The target is a DUF3783 domain-containing protein from Oscillibacter.

Target sequence: MAGKILLFGFEDLPAILAVSAAAEPFGAEAVPVARGDYGRPIAALAGLEGGAGVPYAGGPLGGRMMVLCGLEDRLAALLPVLAQAGAGPDCLKAVLTDHNRGWNALRLFEELSRERRALSGK

Starting nanobody, numbered sequentially along the chain: QLQLVESGGGLVQAGGSLRLSCTASGSTYAMGWFRQGPGKEREFVAYIIWDSGRTYYADSVKGRFTISRDNAKNTLYLQMNSLKSEDTAVYYCAADGRHLVDFEVWGKGTRVTVSS

All structures and binding effects here are computed, so they are plausible estimates rather than measurements.

## Design 1

Q: True or false: the binder with Y29F and L100V is predicted to bind about as well as its parent, the starting nanobody?

A: False; predicted binding is far worse. In the parent, Y29 rests against target V95 and T97, while L100 nestles among target L92, L112, E115 and R116. The variant cannot be placed reliably, so either the missing hydroxyl or the shorter side chain could be responsible.

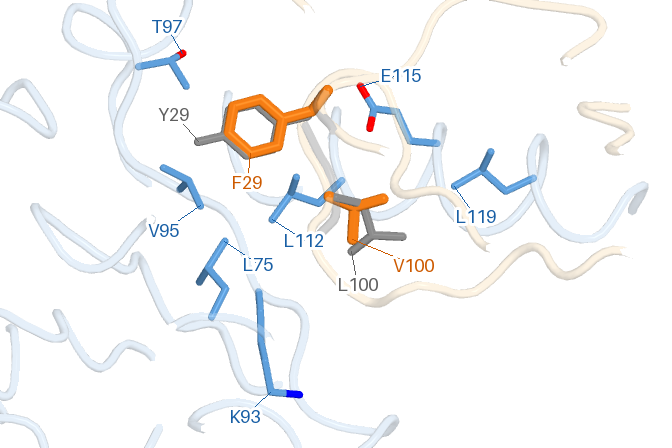
Y29F and L100V with target V95, T97, L112 and E115; old side chains are gray, new ones orange and target residues blue. Only one of the repeated predictions is pictured each time, with dashes for its possible hydrogen bonds; the text counts only contacts that most of the models share.

## Design 2

Q: Is binding lost with A30L?

A: No, predicted binding improves, and this becomes the parent. A30 has no stable target contact, whereas leucine grazes target L75. Binder Y47 gains hydrogen bonds to the target backbone at R74 and L75, and binder F103 meets target L79, though binder I49 leaves target E72. Leucine may help mainly by settling its neighbours.

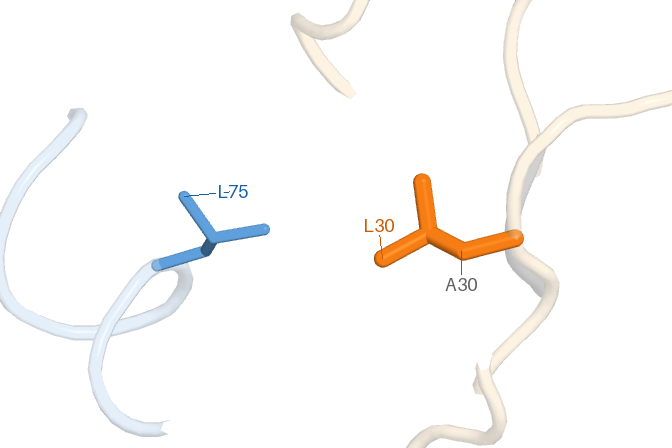
A30L with target L75.

## Design 3

Q: What happens to binding when the binder carries Y47F and Y56W?

A: It is predicted to deteriorate sharply. Phenylalanine lacks the hydroxyl that lets Y47 bond to the target backbone at E72, R74 and L75, and tryptophan adds bulk where Y56 meets target E72 and D73. No dependable bound structure emerges, and the two effects cannot be separated.

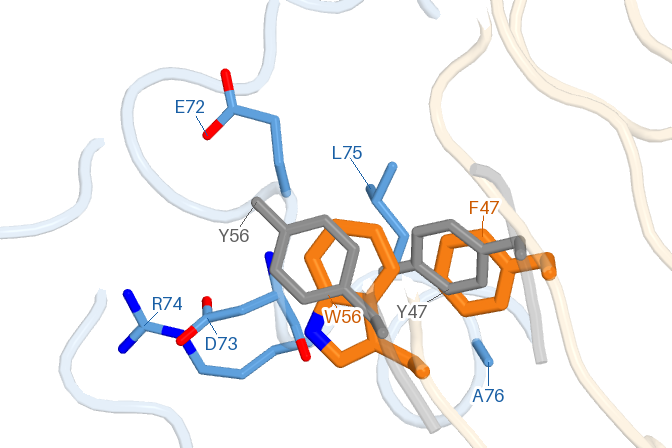
Y47F and Y56W with target E72 through A76.

## Design 4

Q: Would the Y56F variant bind less well than the parent?

A: No, it is expected to bind about as well, and the parent stays. Either ring lies against target E72 and D73, suggesting that this hydroxyl contributes little.

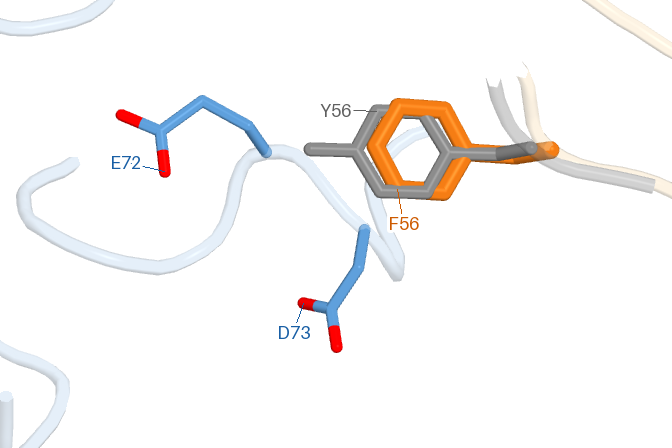
Y56F with target E72 and D73.

## Design 5

Q: Would you expect Y47T with V101I to destabilise the complex?

A: Yes, the modelled complex is greatly destabilised. Threonine loses Y47's three hydrogen bonds and only brushes target A76. Isoleucine keeps V101's backbone bond to target K93 and contacts with A94 and V95, adding packing against target L68 and K93. This points to position 47, although neither substitution is tested alone.

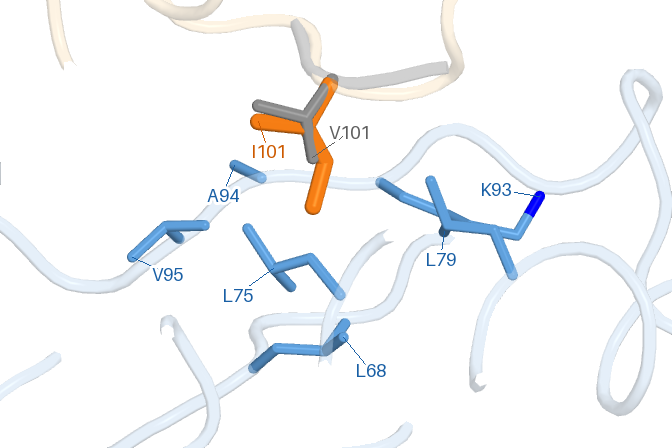
V101I with target L68, K93, A94 and V95.

## Design 6

Q: True or false: Y47R leaves predicted binding about the same?

A: False; predicted binding is far weaker, with no reliable placement on the target. Arginine can donate hydrogen bonds, but its flexible, charged chain is probably a poor replacement for a ring that rests on target A76 and holds a hydroxyl against the nearby backbone.

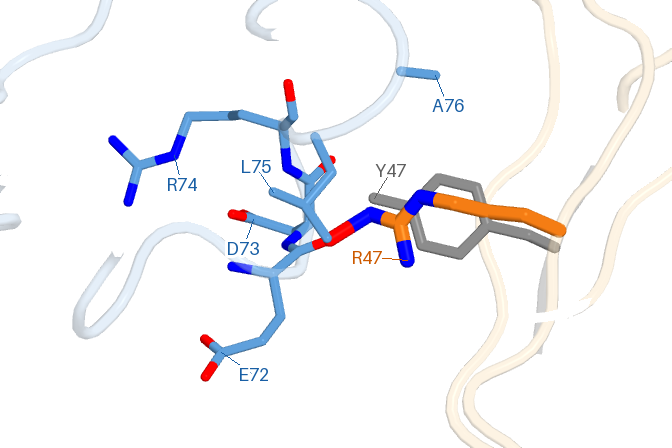
Y47R with target E72 through A76.

## Design 7

Q: Is binding lost with D96S, R98L and E104G together?

A: No, a gain is predicted, and all three enter the new parent. Serine gives up D96's faint contact with target L119, leucine keeps R98's backbone hydrogen bond to target E115, and glycine loses E104's salt bridge to target R116. Binder D102 gains a salt bridge to target K93, while binder F103 leaves target L79. These mixed changes do not clearly explain the gain.

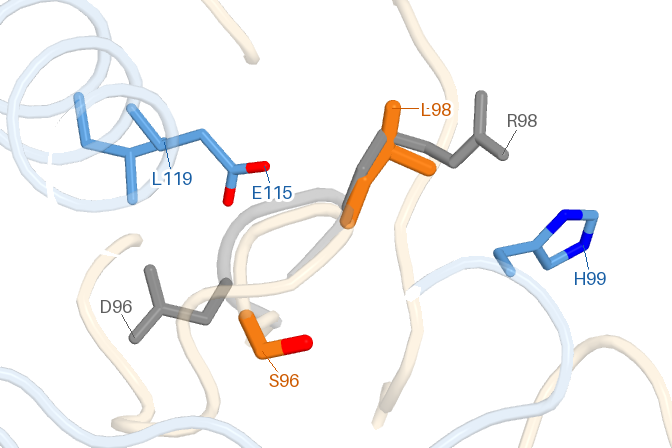
D96S and R98L with target H99, E115 and L119.

## Design 8

Q: What happens to binding with Y47K?

A: Predicted binding falls steeply. Lysine still touches target A76 but loses tyrosine's three hydrogen bonds and its packing against target L75. Binder Y56 gains a bond to the target E72 backbone and binder V101 reaches target L79, apparently without making up the loss.

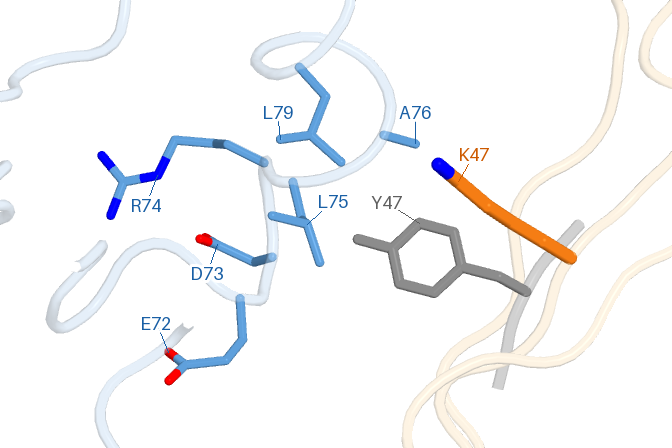
Y47K with target E72 through A76 and L79.

## Design 9

Q: Would the Y29S variant bind less well than the parent?

A: Yes, far less well, according to the prediction. Tyrosine covers target V95 and T97, whereas the small serine makes no lasting contact. This patch seems to need a large side chain lying across it.

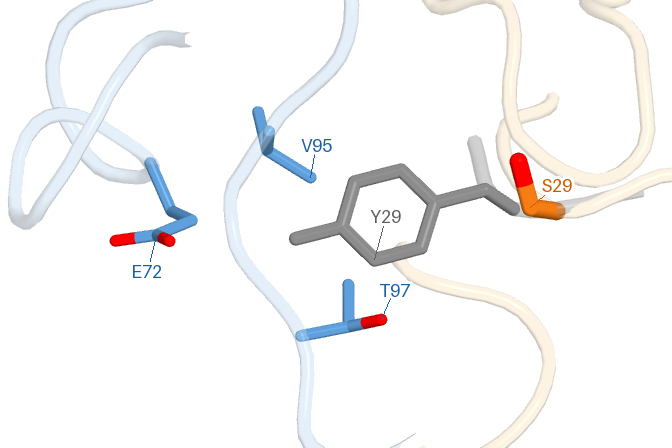
Y29S with target E72, V95 and T97.

## Design 10

Q: Would you expect D51A to destabilise the complex?

A: No, computed stability stays about level, and the parent is kept. Aspartate only skims target H99, so losing that contact with alanine presumably costs little.

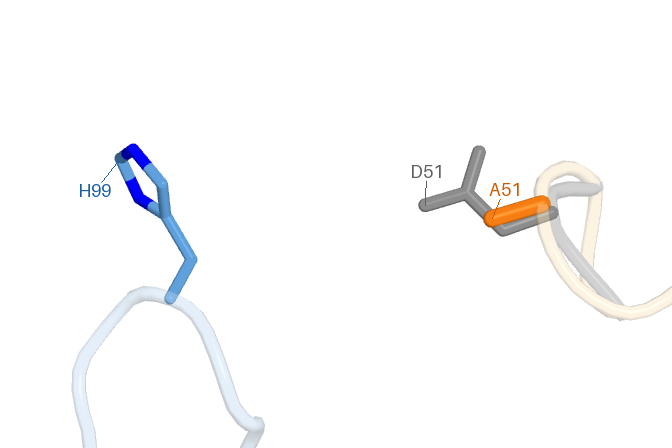
D51A with target H99.

## Design 11

Q: True or false: a variant with Y47F, Y56R and L98H is predicted to bind about as well as the parent?

A: False; it is predicted to bind far worse. F47 retains contact with target A76 but loses the hydrogen bonds and the packing against target L75. R56 trades packing against target E72 and D73 for a bond to the D73 backbone and contact with A76. H98 keeps the backbone bond to target E115. The missing Y47 hydroxyl is a likely cause, though it is not isolated.

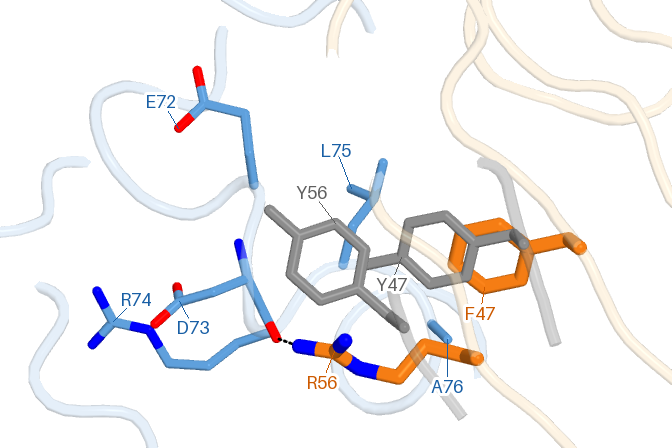
Y47F and Y56R with target E72 through A76.

## Design 12

Q: Is binding lost with L30F?

A: Yes, predicted binding declines. Phenylalanine presses against target L75, which leucine only grazes, but binder D102 loses its salt bridge to target R116. The larger ring may shift the fit elsewhere, so closer local contact need not help.

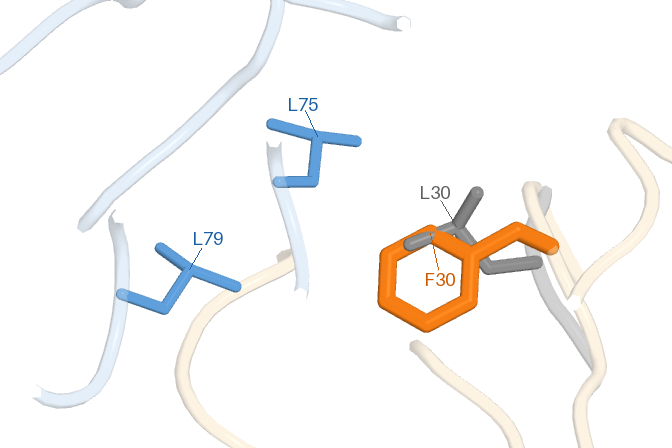
L30F with target L75 and L79.

## Design 13

Q: What happens to binding with L98R and G104E?

A: It is predicted to improve, making this the parent. Both substitutions restore starting residues. Position 98 bonds to target E115 through its backbone either way, while E104, unlike glycine, forms a salt bridge with target R116 and lies against R116 and L119. Those contacts plausibly explain the gain, although arginine may contribute.

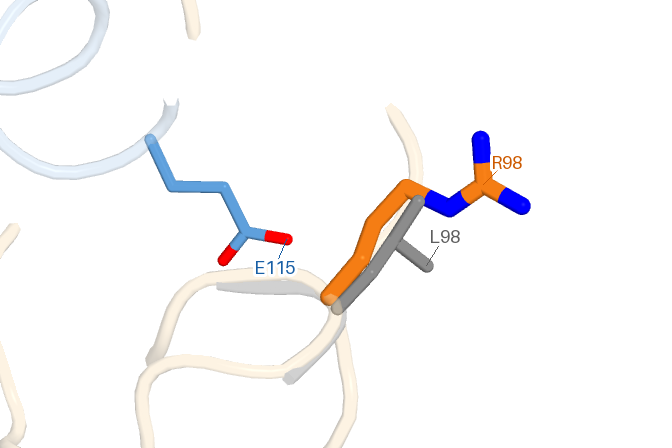
L98R with target E115.

## Design 14

Q: Would a variant with Y29M and Y47W bind less well than the parent?

A: Yes, much weaker binding is expected. Methionine keeps Y29's contact with target V95 but misses T97. Tryptophan keeps Y47's packing against target L75 and A76 and adds L79, yet loses the three hydrogen bonds. Extra hydrophobic contact apparently cannot offset the combined losses.

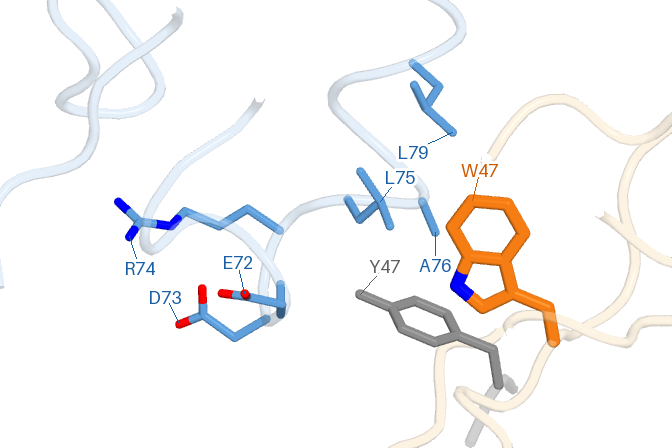
Y47W with target E72 through A76 and L79.

## Design 15

Q: Would you expect Y47N to destabilise the complex?

A: Yes, the modelled complex is less stable. Asparagine touches target A76 but loses L75 and seems too short to make tyrosine's hydrogen bonds. Binder Y56 also moves from target E72 and D73 to A76. The contacts do not explain why this costs less than lysine or arginine.

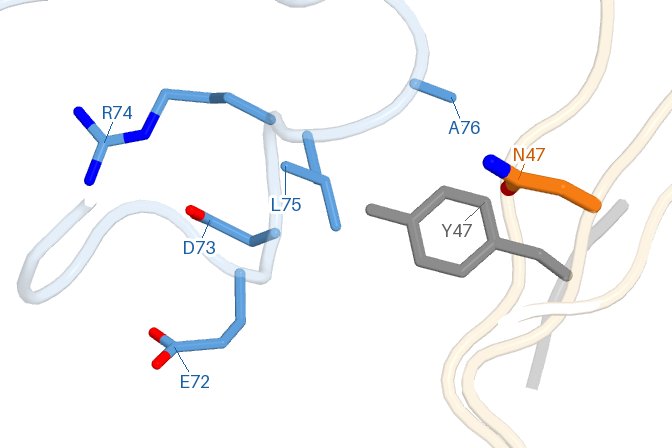
Y47N with target E72 through A76.

## Design 16

Q: True or false: S96Y with H99N leaves predicted binding about level?

A: False; predicted binding is far poorer. Y96 reaches target L79, where serine makes no contact. Binder N99 adds hydrogen bonds to target N100 and E115 and stays against W103, but loses histidine's contact with target E111. Binder Y47 shifts its packing from target L75 and A76 to E72, and binder R98 exchanges its bond to target E115 for contact with target H99. Either substitution could be disturbing the fit.

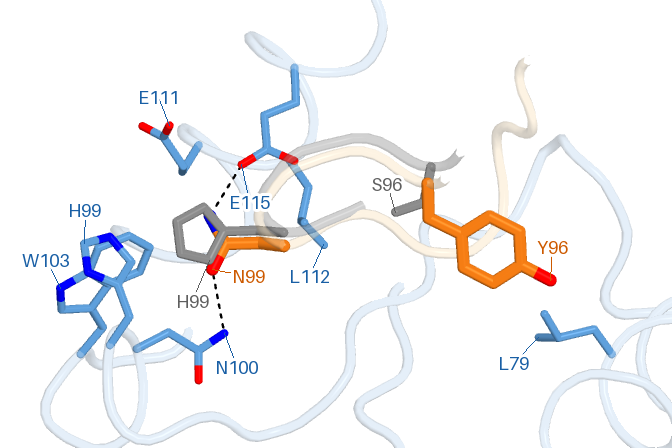
S96Y and H99N with target L79, N100, W103, E111 and E115.

## The resulting binder

Design 13 is the best overall, with far better predicted binding than the start. It retains only A30L and D96S. Because it improves on design 2 and differs from it only by D96S, that substitution is beneficial in the predictions, perhaps indirectly, since serine has no stable target contact.

Final sequence: QLQLVESGGGLVQAGGSLRLSCTASGSTYLMGWFRQGPGKEREFVAYIIWDSGRTYYADSVKGRFTISRDNAKNTLYLQMNSLKSEDTAVYYCAASGRHLVDFEVWGKGTRVTVSS

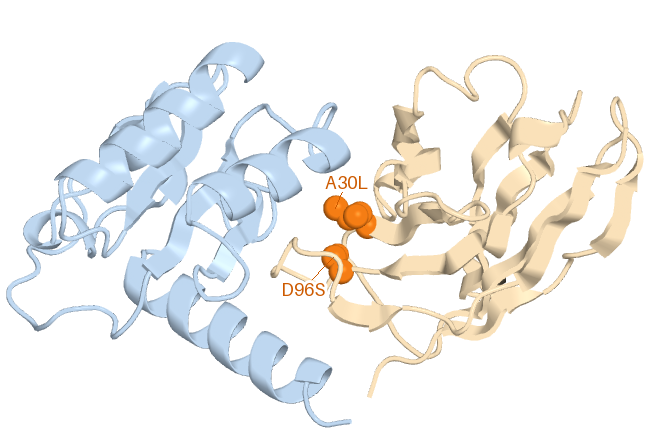
The final complex, with the target pale blue, the binder pale orange and the A30L and D96S side chains as orange spheres.

## What this target wants

The predictions favor tyrosine at binder position 47, bonding to the target backbone at E72, R74 and L75, and at position 29, covering target V95 and T97. At binder position 56, tyrosine and phenylalanine serve about equally.

The favored binder also keeps H99 against target W103, E111 and E115, hydrophobic L100 between target L92 and the L112 helix, and V101 paired with the target K93 backbone, though none is changed alone. Its acidic D102 and E104 meet target K93 and R116.

At the margins, the predictions favor leucine at binder position 30 and serine at 96, and tolerate alanine at 51. They argue against replacing Y47, shrinking Y29 or enlarging L30 to phenylalanine.